The target is the RNA-binding protein KhpA from Actinomycetota, or possibly one domain of it, and the binder is an antibody Fv.

Target sequence: MSEDENISHAEELLVYLITQIVDDKDSVEIEIEESDTKLSMVARVANDDMGRVIGKRGRVANSIRDLVRAAAHKDGIEVEVDFDG

Starting design: VH: QVQLVESGGGVVRPGRSLRLSCAASGFAFSRSSMNWVRQAPGKGLEWVAYIKRDSSEKYYRDSVKGRFTISRDDSKNTLYLQMNSLRTEDTAVYYCARVGPALGKVGIRYNGLDVWGLGTTVTVSS VL: DIVMTQSPLSLSVTPGEPASISCRSSQSLLSNRGRNYLDWYLQKPGHSPQLLIYLASNRASGVPDRFSGSGSGTEYTLKISRVEAEDVGVYYCMQNIRDRATFGQGTKLEIK

The two are predicted to dock like this:
Amino acid sequence: MSEDENISHAEELLVYLITQIVDDKDSVEIEIEESDTKLSMVARVANDDMGRVIGKRGRVANSIRDLVRAAAHKDGIEVEVDFDG
Amino acid sequence: QVQLVESGGGVVRPGRSLRLSCAASGFAFSRSSMNWVRQAPGKGLEWVAYIKRDSSEKYYRDSVKGRFTISRDDSKNTLYLQMNSLRTEDTAVYYCARVGPALGKVGIRYNGLDVWGLGTTVTVSS
Amino acid sequence: DIVMTQSPLSLSVTPGEPASISCRSSQSLLSNRGRNYLDWYLQKPGHSPQLLIYLASNRASGVPDRFSGSGSGTEYTLKISRVEAEDVGVYYCMQNIRDRATFGQGTKLEIK
């Protein structure tokens, strides 16, 4: 039986940050691929929310990446976060 | 329906090259990491190569490193394996397999080789 | 590379009886986040492999609940609570904890 997995701090933080920034929470989809030392996440948002998530000159996206990497550091995991549809 | 179909196998002499293709349909190919797995006649499964969904990472079993190259063309929904300097021990059925999606607590988690092709046969002999 | 060792390499089971297959890894497959990076696959005669279990204990879609996976660290077990004729084939464990995956050598299951 599929047990819901332990959710890393990086995954929880990413979901929280995205859902607090977007207008259309229902269109948010997070795609995750993980190994022992690596976590790859792609956040997909509604087109009208993309500008909000990226921010001017990418500043919001980069801030999200930095915070998520800091959260992942506790678990010794290298994280990548991408934003796209 | 989700499907993977390999092609490009054949009979070749040692030292020659072959290029295998794996055509994907029925799913968003660009969202899945992909693998090649082979099986020599009468033997078990042997992982060959991996390519990440964005092609930024590629890994190979040691015995093929430097001779085989995995690649993908997302515009054609096709995975490739270029096999150079073939040896008799490379004789096998070659399968492509996707790392498939499963619902998790926070989204879609990609684990497990959930879809396999039917295989294409490579025979390397003198 | 991480060596995966299965036992037994062959077993013969009376229909309706349980079966158990072990897989041992040369290194821990347990991450510091609590995931065990171990899959189980079945290859039925004449067919491509199919995923049974991922992350040690999660059944893949469409897999009957008579199949269960357990274990942690370096030791893992696949159990079939009541073997049926359709369960015949070769069972493989596979680790995918880091860059390069490796399979066990396979366990052939036959019906007595």
């Amino acid at each position: 039986m599929s047990e819901d997995e332990n959710i890393s701090h990086a995954e929880e933080l990413l979901v929280y940050l995205i859902t607090q920034i977007v207008d259309d929470k229902d269109s948010v989809e997070i795609e995750i691929e993980e190994s022992d030392t690596k976590l790859s996440m792609v956040a997909r948002v509604a087109n009208d929310d993309m500008g909000r998530v990226i921010g001017k000159r990418g500043r919001v996206a980069n801030s999200i990446r930095d915070l998520v990497r800091a959260a992942a550091h506790k678990d010794g995991i290298e994280v990548e976060v991408d934003f796209d549809g | 329906q989700v499907q993977l179909v390999e092609s490009g196998g054949g009979v070749v002499r040692p030292g020659r090259s072959l290029r295998l293709s794996c055509a994907a349909s029925g799913f968003a190919f660009s969202r899945s990491s992909m693998n090649w797995v082979r099986q020599a006649p009468g033997k078990g499964l042997e992982w060959v190569a991996y390519i990440k969904r964005d092609s930024s990472e590629k890994y190979y079993r040691d015995s093929v490193k430097g001779r085989f190259t995995i690649s993908r063309d997302d515009s054609k929904n096709t995975l490739y394996l270029q096999m150079n300097s073939l040896r008799t021990e490379d004789t096998a059925v070659y399968y492509c397999a996707r790392v498939g999606p499963a619902l998790g607590k926070v989204g879609i988690r990609y684990n497990g080789l959930d879809v396999w092709g039917l295989g294409t046969t490579v025979t390397v002999s003198s | 590379d991480i060596v995966m060792t299965q036992s037994p390499l062959s077993l013969s089971v009376t229909p309706g009886e349980p079966a158990s297959i072990s897989c041992r890894s040369s290194q821990s497959l347990l991450s510091n986040r609590g995931r065990n990076y171990l899959d189980w696959y079945l290859q039925k005669p004449g067919h491509s492999p199919q995923l049974l279990i991922y992350l040690a204990s999660n059944r893949a879609s469409g897999v009957p609940d008579r199949f269960s996976g357990s274990g942690s660290g370096t030791e893992y077990t696949l159990k079939i609570s009541r073997v049926e004729a359709e369960d015949v084939g070769v069972y493989y464990c596979m680790q995918n904890i880091r860059d390069r995956a490796t399979f066990g050598q396979g366990t052939k299951l036959e019906i007595k």

The site centers on an acidic strand, E29 to E34, and the following loop, which carries D36. The strand also offers nonpolar I30 and I32, with V15 on a nearby helix. Heavy CDR-H3 pairs with the strand's backbone, while the light chain meets E34 and the loop.

Binder residues are marked heavy or light, and unmarked residues belong to the target. Numbering runs sequentially along each chain. Every structure and binding effect described here is a computed prediction, not a measurement.

## Mutant 1: CDR-L3

Following light I97L and light D99Y, the target is predicted to be bound less well than by the starting design. Light I97 rests against D36 and shares a backbone hydrogen bond with it, while light D99 only grazes K38. The mutant cannot be placed reliably on the target, so its contacts offer no explanation.

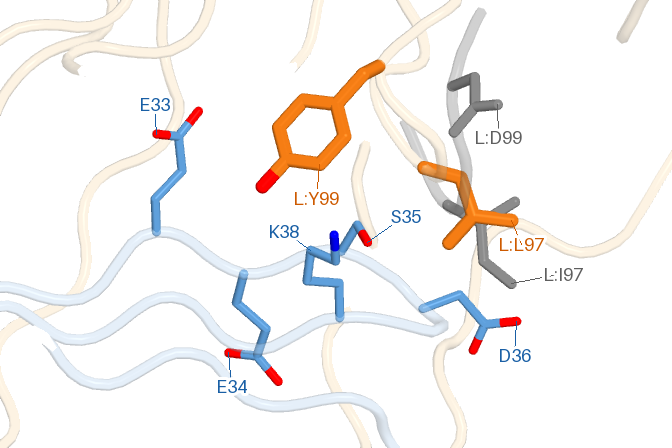
Light I97L and light D99Y near D36 and K38, with old side chains gray, new ones orange and target residues blue. Here and below, any dashes link polar atoms that lie close in one sampled model; the text goes by what most predictions agree on, which may be fewer bonds.

## Mutant 2: CDR-H1 and CDR-L2

After heavy R31Q and light R59M, the binder is expected to bind more loosely than the starting design. Heavy R31 forms salt bridges with E29 and E31, whereas light R59 has no lasting contact. The loss of charge at heavy 31 is a plausible cause, but there is no dependable model of this complex.

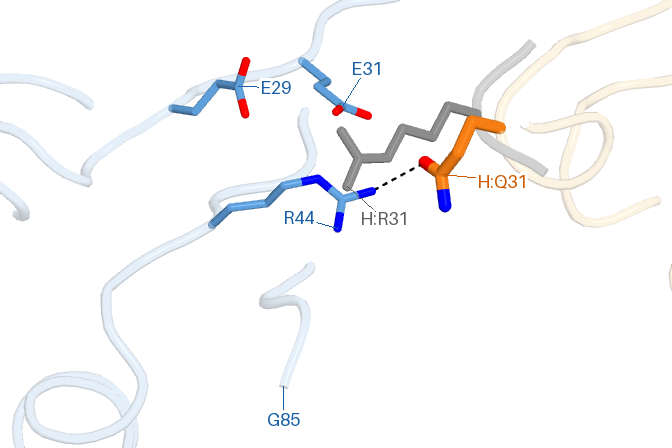
Heavy R31Q beside E29, E31 and R44.

## Mutant 3: CDR-H3

As a result of heavy A102E, L103K, V106N and G107I, predicted affinity is gained over the starting design. Heavy V106 lies against I7, V15 and I32. Asparagine keeps the V15 contact, hydrogen bonds to the V28 backbone and pairs its own backbone with I30. Heavy I107 now covers V15 and I32, where glycine only brushed I30.

The loop seems to extend its strand pairing while keeping the nonpolar patch covered, although the salt bridge from heavy R31 to E29 drops out. Heavy 102 and 103 make no persistent contact, and no single change can be credited. All four are carried forward.

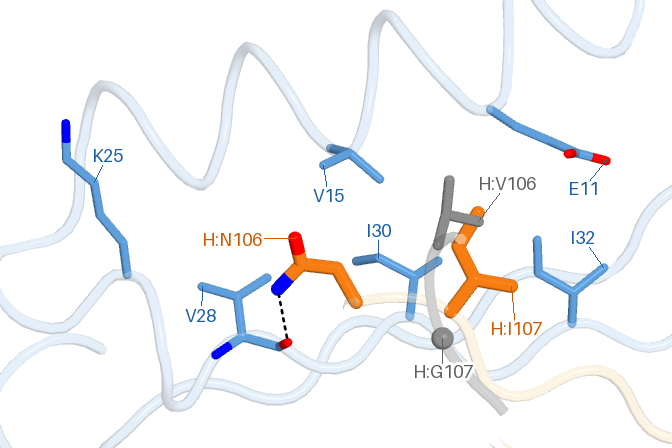
Heavy V106N and G107I near V15, V28, I30 and I32, with the old binder laid onto the new pose.

## Mutant 4: CDR-H1, CDR-L1 and CDR-L3

Incorporating heavy S33H with light G34N, Y37N and R98H is predicted to reduce affinity relative to mutant 3, the best design so far. Light N37 loses the tyrosine's hydrogen bond and packing with E34, and light H98 makes a hydrogen bond to D36 in place of a salt bridge. Heavy H33 still bonds to E33, though heavy Y50 no longer does, and light N34 scarcely reaches N6. A weaker hold on these acidic residues may explain the decline.

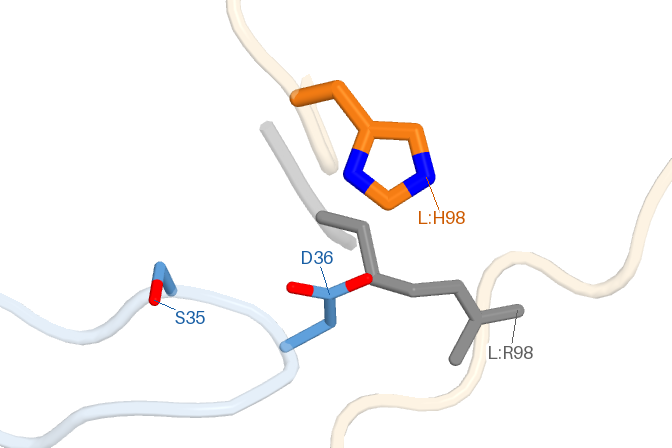
Light R98H beside S35 and D36.

## Mutant 5: CDR-H2, CDR-H3 and CDR-L3

The form with heavy Y50A, I108M and R109M plus light I97R is modelled to grip far less tightly than mutant 3. The changes remove the heavy Y50 side chain that bonds to E33 and the heavy R109 charge that pairs with E11 and E34. They also alter two backbone-pairing residues, heavy I108 and light I97. No trustworthy pose emerges to show which matters most.

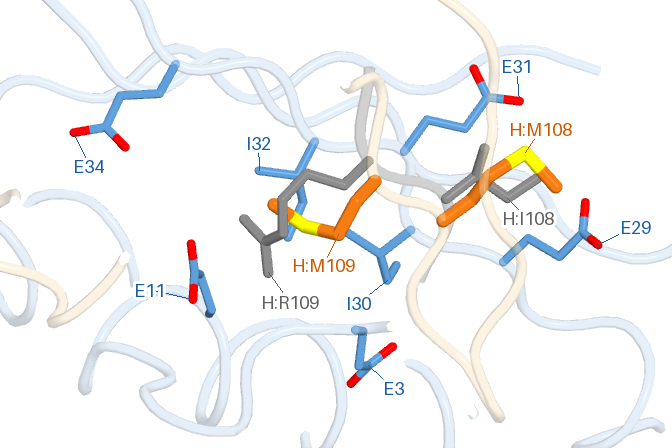
Heavy I108M and R109M near E11, E29, I30, I32 and E34.

## Mutant 6: light 37

Following light Y37R, the target is predicted to be bound better than by mutant 3. Tyrosine hydrogen bonds to E34 and packs against it. Arginine keeps the packing, bonds to the E34 backbone and adds a salt bridge to its side chain. The gain belongs to this one change, probably because a long, positive side chain suits the acidic strand. It is carried forward.

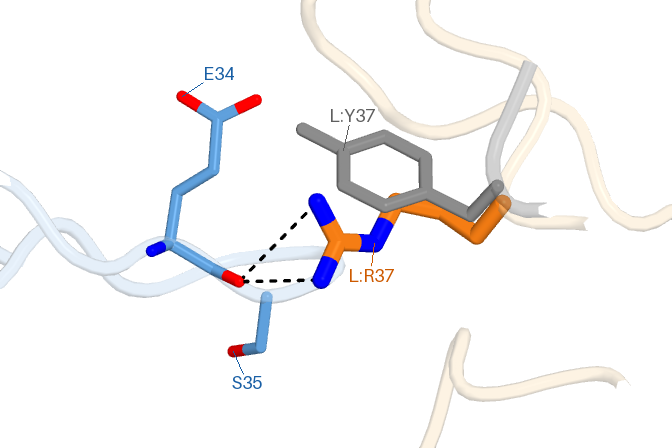
Light Y37R beside E34 and S35.

## Mutant 7: CDR-H3, CDR-L1 and CDR-L3

After heavy N106V and I107G with light R37Y and R100S, binding is expected to be much looser than for mutant 6. Three of the changes restore starting residues. They give up the bonds from heavy 106 to V28 and I30, the packing of heavy 107, and the salt bridge from light 37 to E34. Light 100 has no regular contact in either form, so the reversions are the likelier cause.

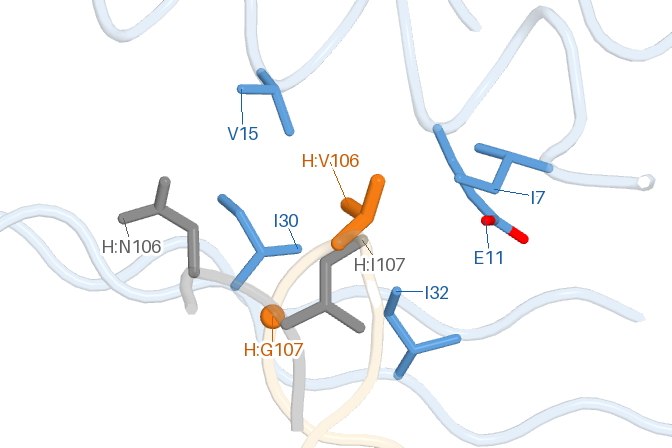
Heavy N106V and I107G near I7, V15, I30 and I32, with the old binder laid onto the new pose.

## Mutant 8: the heavy CDRs

With heavy R31D, R53T, I108L and Y110Q, computed affinity is lost relative to mutant 6. Heavy D31 puts a negative charge near E29, where arginine formed salt bridges. Heavy T53 trades hydrogen bonds with E31 and S40 for packing on E31 and a bond to R44. Heavy Q110 loses the tyrosine's packing on E31 and its backbone bond to I32. Heavy L108 preserves the isoleucine's contacts, which points suspicion at the other three changes.

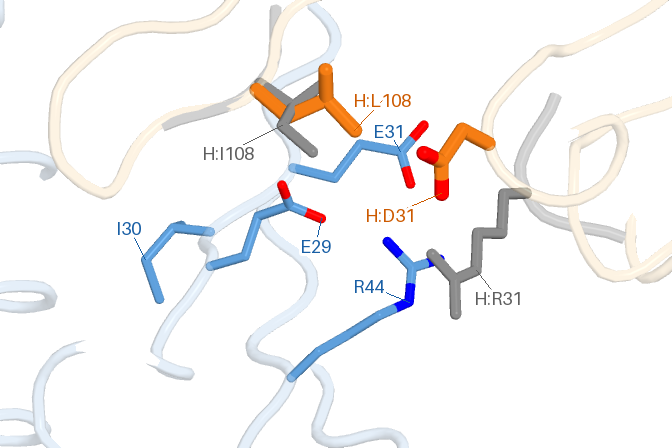
Heavy I108L and R31D near E29, I30, E31 and R44.

## Mutant 9: heavy 110

Incorporating heavy Y110V is predicted to reduce affinity sharply from that of mutant 6. The tyrosine lies on E31 while its backbone pairs with I32. With valine alone substituted, no reliable complex is found. A short, branched side chain may be unable to support this end of the strand pairing.

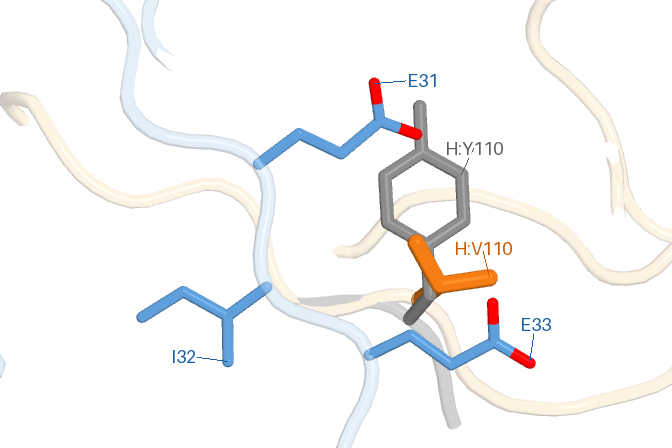
Heavy Y110V beside E31, I32 and E33.

## Mutant 10: CDR-H1, CDR-H3 and CDR-L1

The form with heavy A28S, R31K and N106S plus light R33G is expected to grip much less tightly than mutant 6. Light R33 forms a salt bridge with E34 and packs against I7, E34 and I77, whereas glycine hardly meets the target. Heavy K31 pairs with E31 but not E29. Heavy S106 keeps the I30 backbone bond and picks up E3, but lets go of V15 and V28. Heavy 28 stays out of contact. The losses may add up, especially as heavy R53 also releases S40.

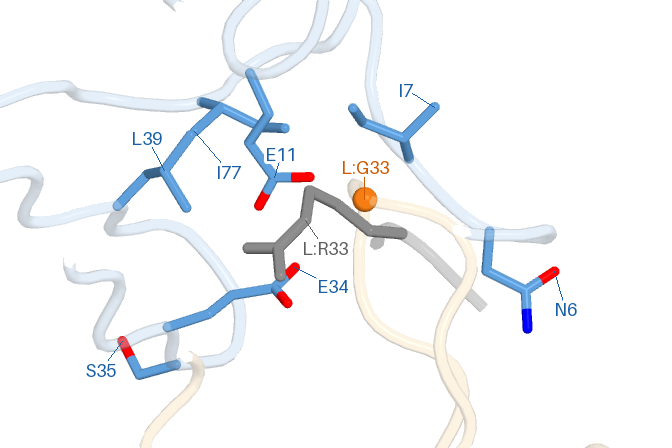
Light R33G near I7, E34 and I77.

## Mutant 11: CDR-L1

Following light N32R and R35F, the target is predicted to be bound better than by mutant 6. Light R32 retains the backbone hydrogen bond to D36, adds a salt bridge to it and reaches the G76 backbone. Light F35 gives up a salt bridge with E34 but still packs against it. Since light R33 and R37 already engage E34, the positive charge may be more useful beside D36. Neither change is tested alone, and both are carried forward.

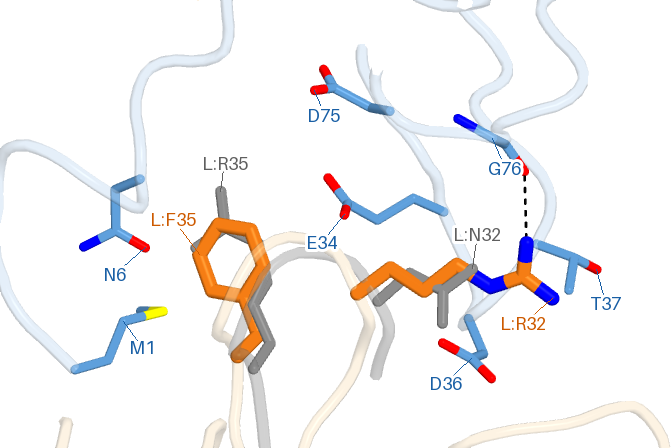
Light N32R and R35F near E34, D36 and G76.

## Mutant 12: heavy 31 and 106

After heavy R31W and N106Y, the binder is expected to bind far more loosely than mutant 11, now the best design so far. Tryptophan leans on R44 but cannot form the salt bridges to E29 and E31. Heavy Y106 keeps the I30 pairing and packs against V15, T19 and V28, but loses the hydrogen bond to the V28 backbone. Aromatic bulk appears to be a poor substitute for these polar contacts.

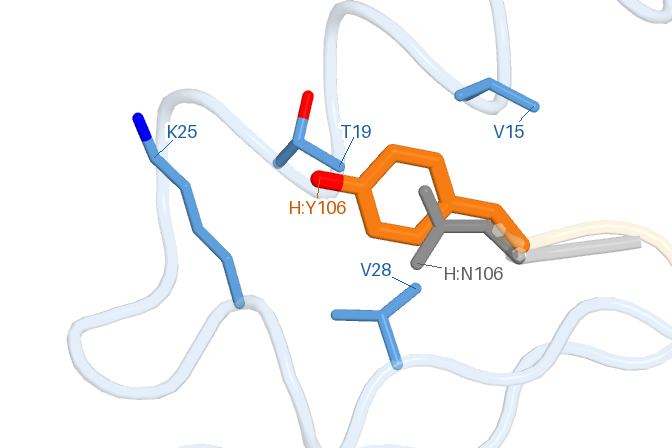
Heavy N106Y near V15, T19 and V28.

## Mutant 13: heavy 106 and 108

As a result of heavy N106M and I108R, much predicted affinity is lost relative to mutant 11. Methionine touches T19 and V28 but lacks the asparagine's V15 packing and V28 hydrogen bond. Heavy R108 keeps the backbone pairing and gains a salt bridge with E29, while losing contact with E31. Light R32 also loses its salt bridge to D36. The added positive charge apparently cannot offset these losses.

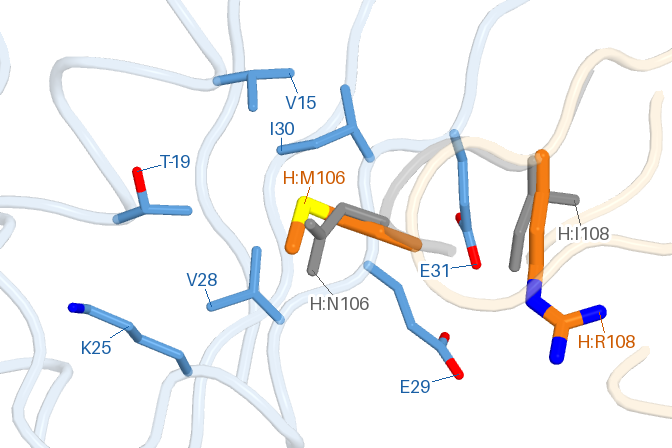
Heavy N106M and I108R near V15, T19, V28, E29 and E31.

## Mutant 14: heavy 107

Incorporating heavy I107Y is computed to reduce affinity greatly compared with mutant 11. Tyrosine retains the isoleucine's contacts with V15 and I32 and adds E11 and I30, so the contacts do not explain the result. The ring may simply fit this patch less well than a compact aliphatic side chain.

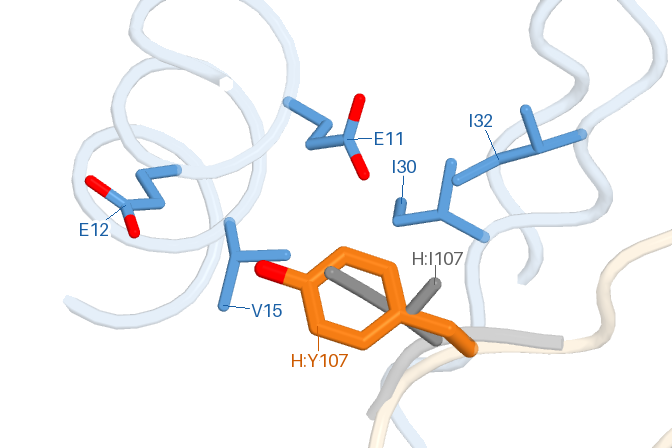
Heavy I107Y among E11, V15, I30 and I32.

## Mutant 15: heavy 107 and light 32

The form with heavy I107F and light R32Y is modelled to grip far less tightly than mutant 11. Phenylalanine spreads beyond V15 and I32 to E3, I7, E11 and I30, and neighboring heavy N106 loses its bond to V28. Light Y32 rests on D75 but forfeits the D36 salt bridge and the G76 bond. Either change could be responsible, although the result agrees with mutant 14 in disfavoring a ring at heavy 107.

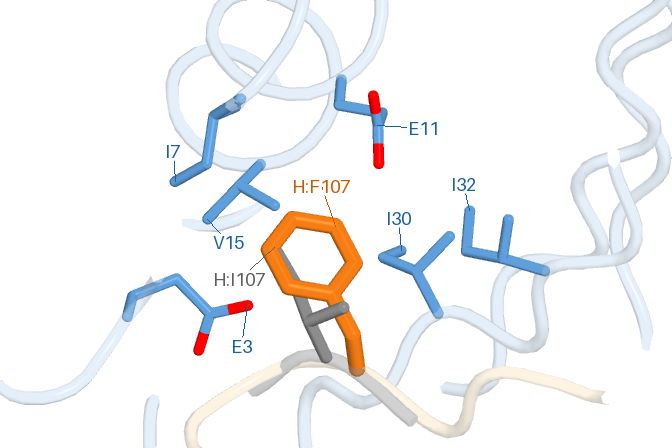
Heavy I107F among I7, E11, V15, I30 and I32.

## Mutant 16: CDR-H1, CDR-H3 and CDR-L1

Following heavy R31K, I108G and D114V with light R32N, the target is predicted to be bound far less well than by mutant 11. Glycine removes the heavy 108 side chain that lies on E29 and E31, and may loosen the paired backbone. Light N32 lacks the charge that meets D36, and heavy K31 shortens the side chain bridging E29 and E31. Heavy D114 has no stable contact to lose. The mutant's placement is too uncertain to check these ideas.

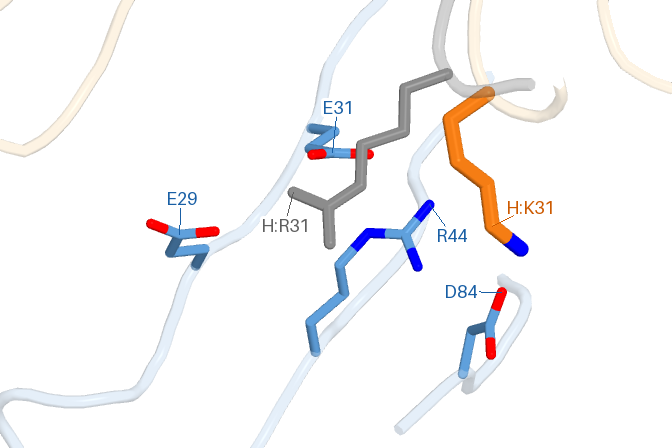
Heavy R31K near E29, E31 and R44, with the mutant laid onto the earlier design's pose.

## What the predictions favor

The best design overall is mutant 11, predicted to bind far better than the start and with a confidently modelled interface. It carries heavy A102E, L103K, V106N and G107I, and light N32R, R35F and Y37R.

Final design: VH: QVQLVESGGGVVRPGRSLRLSCAASGFAFSRSSMNWVRQAPGKGLEWVAYIKRDSSEKYYRDSVKGRFTISRDDSKNTLYLQMNSLRTEDTAVYYCARVGPEKGKNIIRYNGLDVWGLGTTVTVSS VL: DIVMTQSPLSLSVTPGEPASISCRSSQSLLSRRGFNRLDWYLQKPGHSPQLLIYLASNRASGVPDRFSGSGSGTEYTLKISRVEAEDVGVYYCMQNIRDRATFGQGTKLEIK

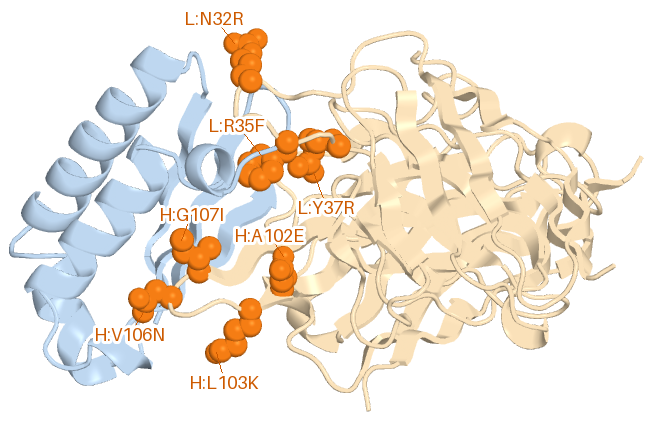
The final complex, with the target pale blue, the binder pale orange and side chains that differ from the start as orange spheres.

The predictions favor a CDR-H3 that pairs backbone to backbone with I30 and I32 through heavy 106, 108 and 110. The preferred side chains are asparagine at heavy 106 to reach the V28 backbone, isoleucine at heavy 107 to cover V15 and I32, an aliphatic residue at heavy 108 over E29 and E31, and tyrosine at heavy 110 against E31.

Around this core, they favor arginines facing particular acidic residues: heavy 31 at E29 and E31, heavy 109 at E11, light 33 and 37 at E34, and light 32 and 98 at D36. Heavy S33 and Y50 supply hydrogen bonds to E33.

The changes to avoid are an aromatic ring at heavy 107, valine at heavy 110, and replacements that sacrifice the V28 bond or those arginines. More contacts or more positive charge do not by themselves improve predicted binding. Only light 37, heavy 107 and heavy 110 are tested by single changes, so the other preferences rest on combined changes and modelled contacts.